Mutating a two-helix minibinder against a flavobacterial lipocalin

The target is a lipocalin family protein from Flavobacteriia: MKSAKLKSLKRLTRILGLSVFLFLVACEEDPINVDDRTQWLGAWVCNETSGDFAPQSYTITVYEGVQLDEITITGLHNEGTSWTIDANVYNRQLQIPSQTVDGLTISGSGSINSTGEQVNMTFTFNDGTGADNVVAYWTR

The starting design is a 76-residue minibinder: SREEELEETEEQIEAVMKAMRAVRLEIKRLIKEAEASGDEEEKEELEEQIDALKEELAPLDARYQALLAREARLQQ

Co-folded model of the target and the binder:
Amino acid sequence: MKSAKLKSLKRLTRILGLSVFLFLVACEEDPINVDDRTQWLGAWVCNETSGDFAPQSYTITVYEGVQLDEITITGLHNEGTSWTIDANVYNRQLQIPSQTVDGLTISGSGSINSTGEQVNMTFTFNDGTGADNVVAYWTR
Amino acid sequence: SREEELEETEEQIEAVMKAMRAVRLEIKRLIKEAEASGDEEEKEELEEQIDALKEELAPLDARYQALLAREARLQQ
Repeated sequence: MKSAKLKSLKRLTRILGLSVFLFLVACEEDPINVDDRTQWLGAWVCNETSGDFAPQSYTITVYEGVQLDEITITGLHNEGTSWTIDANVYNRQLQIPSQTVDGLTISGSGSINSTGEQVNMTFTFNDGTGADNVVAYWTR
Repeated sequence: SREEELEETEEQIEAVMKAMRAVRLEIKRLIKEAEASGDEEEKEELEEQIDALKEELAPLDARYQALLAREARLQQ
């Protein structure tokens, strides 16, 4: 059957793509080998200064993720303590890769200041009713 | 009992989250209406309604945070 052979080819293509990705990681100084997460961890007050619901302030919590460059952020956009997203950190930079969690889509970027006391970020949030482009800062 | 208090607290958390979501959805509706309006007086009136709804979120958020703290204590 053609579908069985097509599935085999798709698996081979994914394996080859993964191998190319691994070569690139192994050949450079890779952020994955650097753990910059400590300065980001813990509770913060997130203050939205621009966006559909700004001004608003709420607590978010940052935890270590699985990989050395990965954190999780709980409660961003004041979506509740059960809403947790993944982000990557390197040096003092934060990236929220585009992701959909419980039907809510988010992406963004930001930075932490040199003292680790303030984060400045922007993100785009979409719950299906249109994009909300948010400017925020975190303090603690 | 502690289990009964936890279940009640979790139900109250769900209720306040639904209330907050309802207010946020109304805010989004009014923002879209204001963006579509060509009448500056209508825009100002809609923005006042939006601000009033944002003020309603503050006590809901305060209740939500209090319930989360209660839940954390009960889980210890």

All structures and outcomes here are computed predictions, not measurements.

The binder lies mostly against target loops. From helix 1, R24, I27 and K28 pack on target F53, while R24 and K28 form salt bridges with target E79 and D52. Helix 2 reaches target D52 through K54, target N78 through D61, and target G80 and T81 through Y64. Each mutant is compared with the parent, the best design so far. Mutated positions are always the binder's.

1. I31->N and Y64->N. I31 packs on target D52; Y64 packs on target G80 and hydrogen-bonds to the T81 backbone. As a result of these mutations, predicted affinity drops sharply. No reliable pose emerges, perhaps because small polar side chains remove packing from both helices.

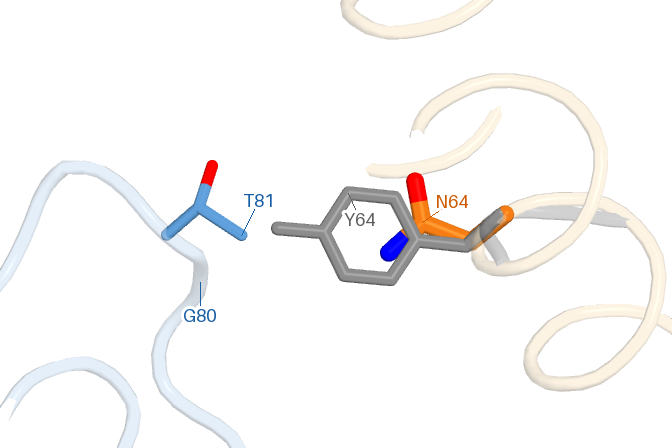
Y64->N overlaid on the parent's pose near target G80 and T81, with the old side chain gray, the new one orange and target residues blue. Throughout, dashed lines are the polar contacts of just the one model drawn; some don't hold up in repeat predictions, and the text doesn't count them.

2. R21->I, K28->R and Y64->D. R21 has no steady contact, K28 grips target D52, F53, T129 and G130, and Y64 rests on target G80. When these enter the parent, modelled binding is greatly weakened. Placement becomes uncertain. Arginine keeps the charge but may fit poorly, and aspartate may be unwelcome on this acidic surface.

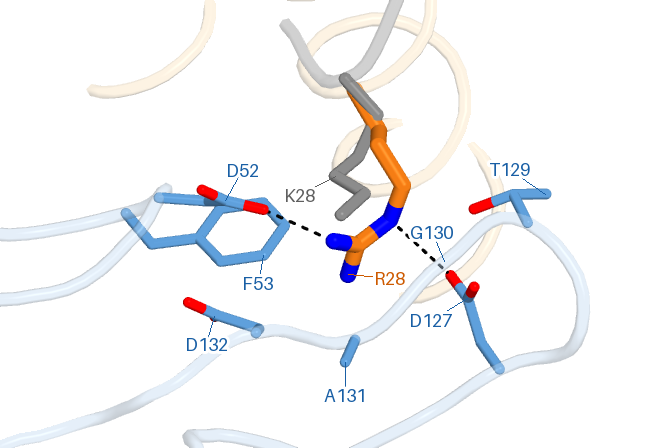
K28->R beside target D52, F53, T129 and G130.

3. V23->I and Y64->L. V23 has no steady contact; Y64 touches target G80 and T81. My read of the prediction: probably a large gain in affinity. I23 stays off the target and L64 only grazes target N78, but binder M17, Q65 and E71 now reach target E79, Y58 and T81, respectively. Trimming the ring may let the helices settle, though I23 could also contribute. This becomes the parent.

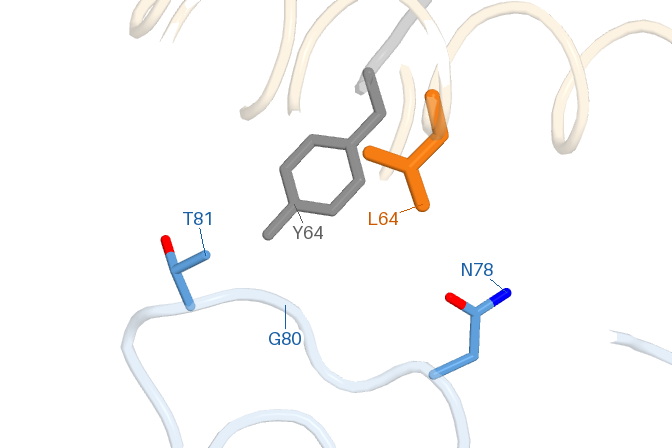
Y64->L near target N78, G80 and T81.

4. L68->F and E71->Q. On helix 2, L68 brushes target T81 and E71 hydrogen-bonds to it. Computed affinity falls steeply with this pair. The complex is no longer well defined; the ring may crowd target T81, or the amide may be a poorer partner for it.

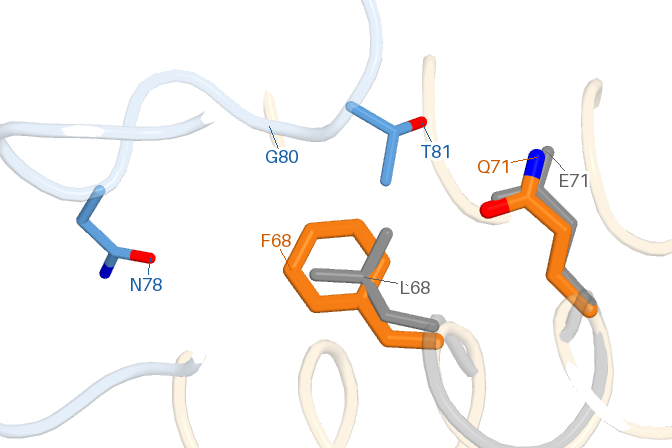
L68->F and E71->Q overlaid on the parent's pose near target G80 and T81.

5. L25->K, I27->M and L68->I. I27 packs on target F53, while L25 and L68 graze target T129 and T81. With these in the parent, predicted binding is much weaker. No dependable pose remains. Flexible methionine may support the aromatic ring less well, but its effect is not isolated.

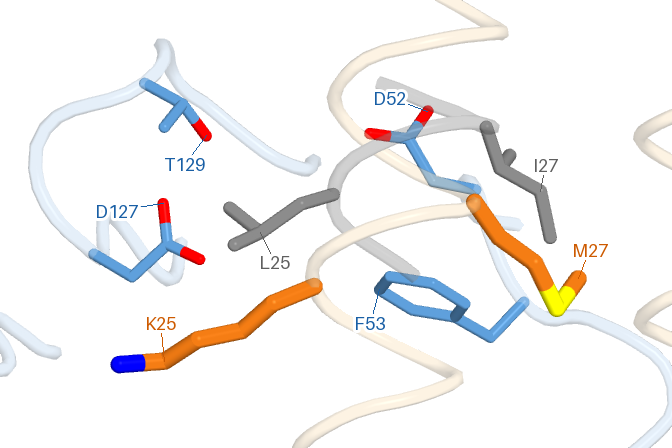
I27->M and L25->K near target F53 and T129.

6. L25->V and Q65->H. L25 skims target T129; Q65 packs on target Y58 and hydrogen-bonds to target N78. My read: probably a large loss in predicted affinity. V25 loses touch, and H65 keeps the packing but drops the hydrogen bond. That bond may matter, since new helix 1 contacts with target H77 and E79 do not compensate.

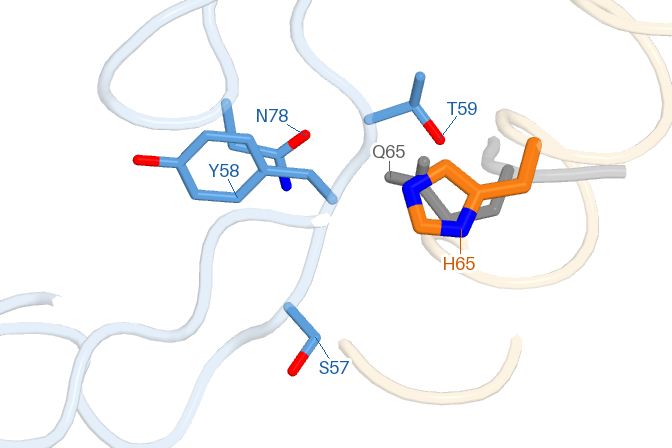
Q65->H beside target Y58 and N78.

7. I27->V and I31->A. These helix 1 isoleucines pack on target F53 and D52, respectively. As a result of the pair, expected affinity decreases sharply. The binder finds no settled position, plausibly because the shorter side chains leave this loop poorly covered.

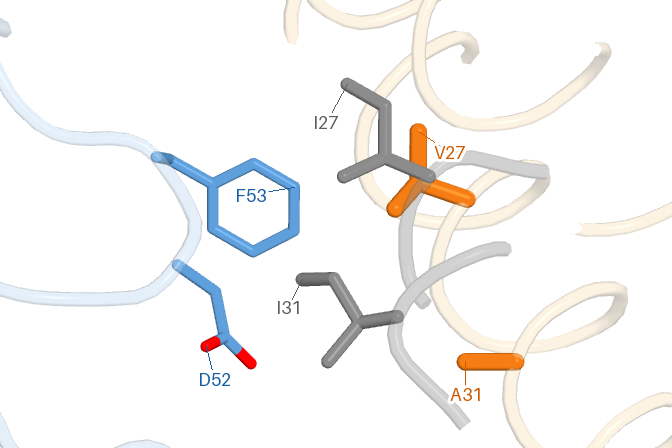
I27->V and I31->A facing target D52 and F53.

8. K28->F and L68->G. K28 forms the salt bridge with target D52; L68 lightly touches target T81. When both are introduced, modelled binding weakens greatly. No convincing pose results. Phenylalanine cannot pair with a carboxylate, and glycine may loosen helix 2.

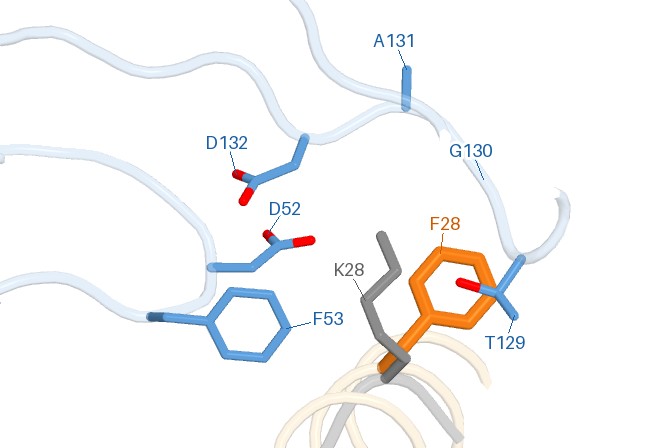
K28->F overlaid on the parent's pose near target D52, F53 and G130.

9. R24->W and E71->F. R24 contacts target F53, H77 and E79; E71 hydrogen-bonds to target T81. My read of the model: probably a large loss in affinity. The pose is unresolved, perhaps because two bulky rings replace charged groups at polar sites.

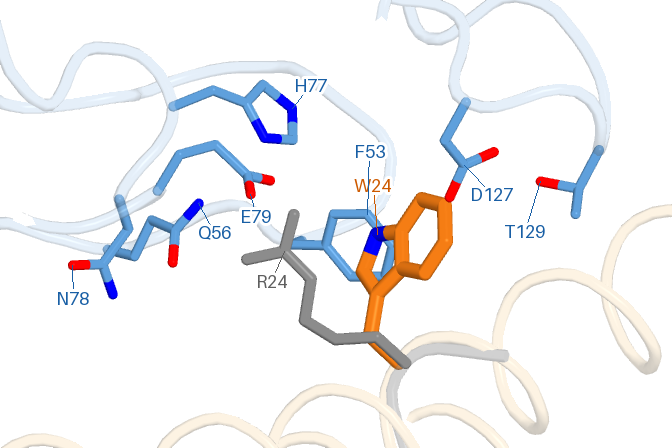
R24->W overlaid on the parent's pose near target F53, H77 and E79.

10. K32->L and D61->E. K32 hydrogen-bonds to the target T129 backbone, and D61 to target N78. Predicted affinity decreases steeply as a result. There is no trustworthy pose. Leucine's side chain cannot hydrogen-bond, and glutamate may overshoot its partner.

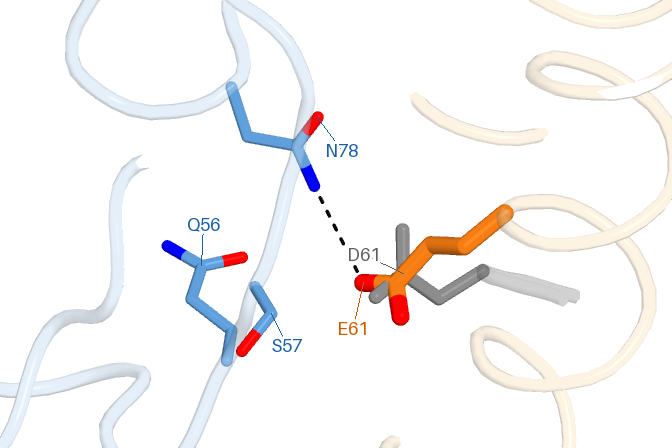
D61->E near target Q56, S57 and N78.

11. R24->W, K28->H and K32->S. These successive turns of helix 1 bond to target E79, D52 and T129, respectively. Introducing them leaves computed binding far weaker. Docking is again uncertain, possibly from stripping three positive charges off a face that meets acidic loops.

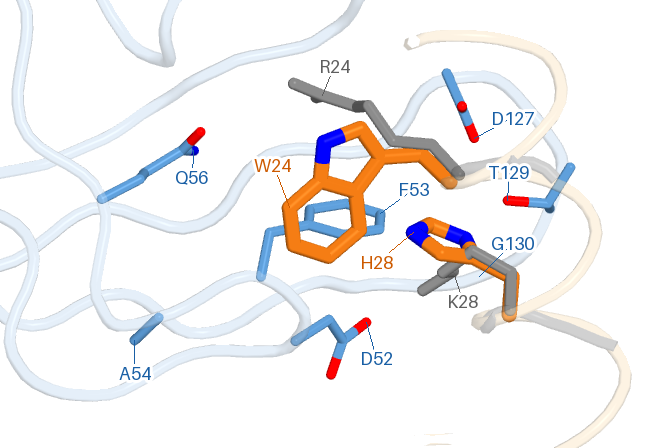
K28->H and R24->W overlaid on the parent's pose near target D52, F53 and D127.

12. K54->Y, Q65->E and L68->M. K54 bonds to the target backbone at D52 and A54 and packs on target F53; Q65 contacts target Y58 and N78; L68 grazes target T81. My read: probably a large drop in modelled affinity. No clear pose forms. Tyrosine probably cannot replace lysine's backbone bonds, and glutamate lacks glutamine's hydrogen-bond donor.

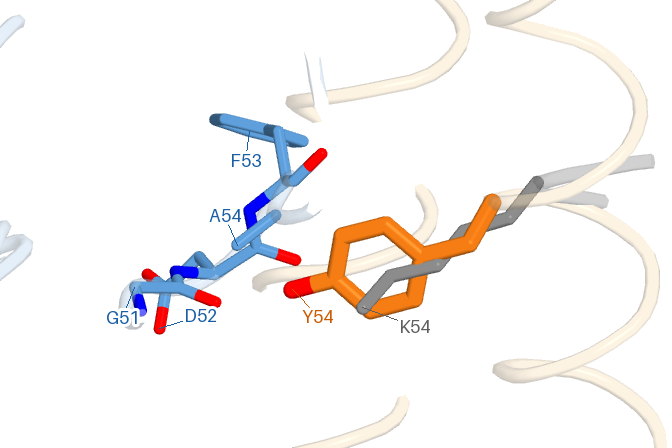
K54->Y overlaid on the parent's pose near target D52, F53 and A54.

13. R24->K and K28->T. Both old residues pack on target F53, with salt bridges to target E79 and D52, respectively. As a result of these mutations, predicted affinity increases. K24 keeps only the F53 packing, while T28 hydrogen-bonds to target D127 and packs on that loop. Binder R21 pairs with target E79, and binder L25 and K32 pack on target D127 and G130. These contacts may outweigh the lost ones, including two from binder K54. This is the new parent.

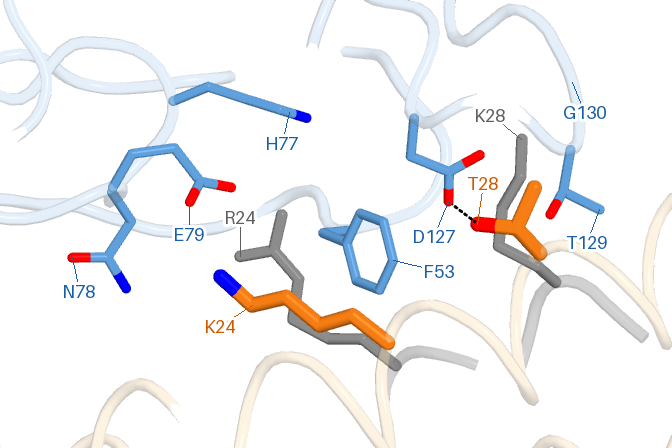
K28->T and R24->K near target F53, E79 and D127.

14. T28->K, Q49->E and P59->D. T28 holds target D127, T129 and G130; the other two have no steady contact. When these enter the parent, predicted binding is greatly weakened. K28 regains target D52, but the pose shifts and binder M17 and R21 lose target E79. The new acids make no steady contact, though they may act through overall charge or helix shape.

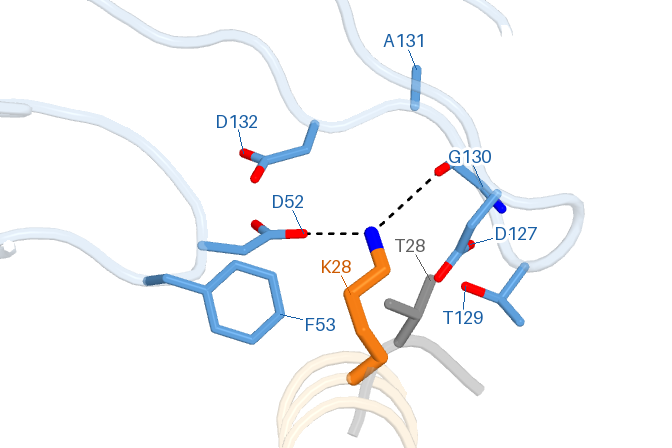
T28->K among target D52, F53, D127 and G130.

15. I27->L and L64->Q. I27 packs on target F53, and L64 brushes target N78. My read of the prediction: probably a large loss in affinity. L27 still meets target F53 and Q64 grazes target N78 and G80, yet binder L57, Q65 and E71 lose contacts with target F53, N78 and T81. Either mutation may unseat helix 2.

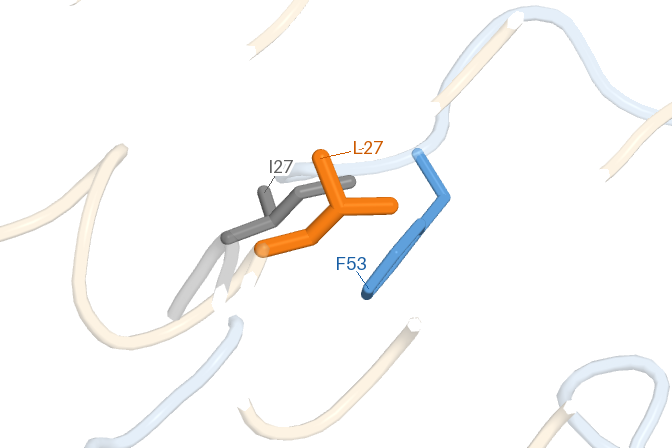
I27->L against target F53.

16. T28->K, R29->A and D61->N. T28 bonds to target D127, R29 skims target T129, and D61 bonds to target N78. With this set, computed affinity increases. K28 recovers the target D52 salt bridge, and A29 has no steady contact. N61 keeps target N78 and adds a bond to the target S57 backbone, plausibly because an amide can donate as well as accept. Mutant 14 also restores K28, so the accompanying mutations likely make the difference. This becomes the parent.

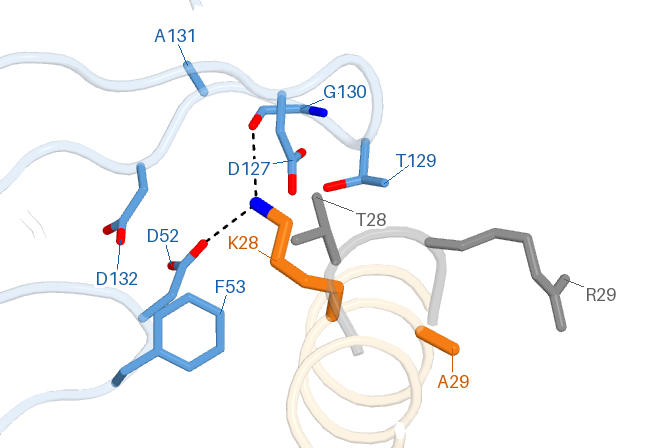
T28->K and R29->A near target D52, F53 and T129.

17. M20->A, I31->Y and N61->F. M20 grazes target N78, I31 packs on target D52, and N61 bonds to target S57 and N78. When these are introduced, modelled binding is much weaker. The binder cannot be placed reliably. Phenylalanine forfeits both hydrogen bonds, and tyrosine may crowd the loop.

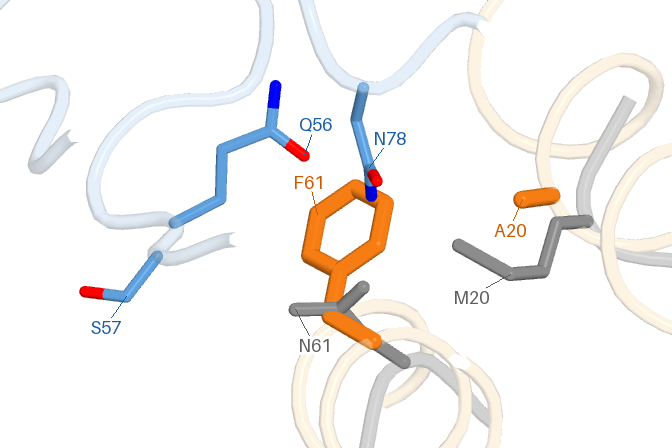
N61->F and M20->A overlaid on the parent's pose near target S57 and N78.

18. R21->I, L57->Y and L68->V. R21 forms a salt bridge with target D127; L57 and L68 lightly touch target F53 and T81. My read: probably no real difference in predicted affinity. Y57 hydrogen-bonds to target Q56 and N78, V68 packs on target T81, and binder K24 pairs with target E79, perhaps offsetting the bridge lost at I21. The parent stays.

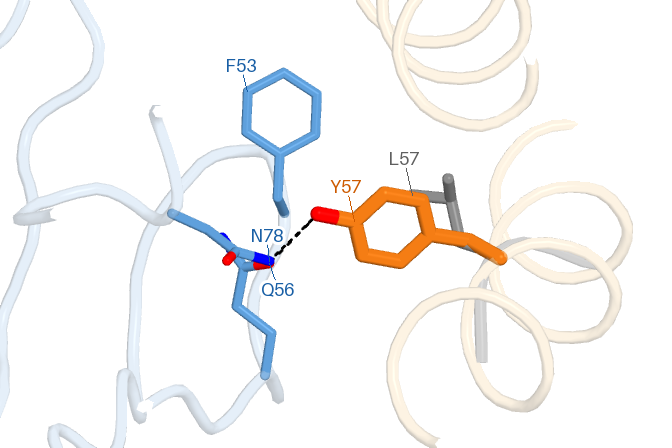
L57->Y near target F53, Q56 and N78.

The best design is mutant 16, which carries V23->I, R24->K, R29->A, D61->N and Y64->L and is predicted to bind far better than the start: SREEELEETEEQIEAVMKAMRAIKLEIKALIKEAEASGDEEEKEELEEQIDALKEELAPLNARLQALLAREARLQQ

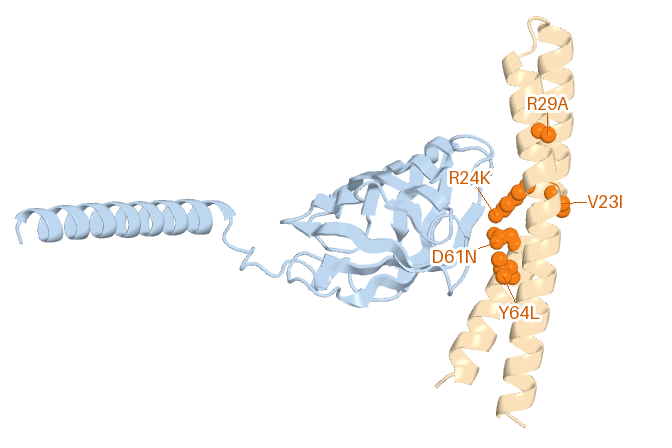
The final complex, target pale blue and binder pale orange, with side chains that differ from the start as orange spheres.

The predictions favor surrounding target D52 and F53 with isoleucines at binder positions 27 and 31 and lysines at 24, 28 and 54. Threonine also serves at 28, engaging target D127 instead. Around target S57, Y58 and N78, they favor amides at binder 61 and 65, with leucine at 64. Binder M17 and R21 add contacts with target E79 and D127, though R21 appears replaceable.

Mutants with aromatics at 24, 28, 31, 54 or 61, smaller side chains at 27 or 31, polar replacements at 64, or added acids on helix 2 all fare poorly in the predictions. Every mutant combines several mutations, so these single-position preferences remain inferences.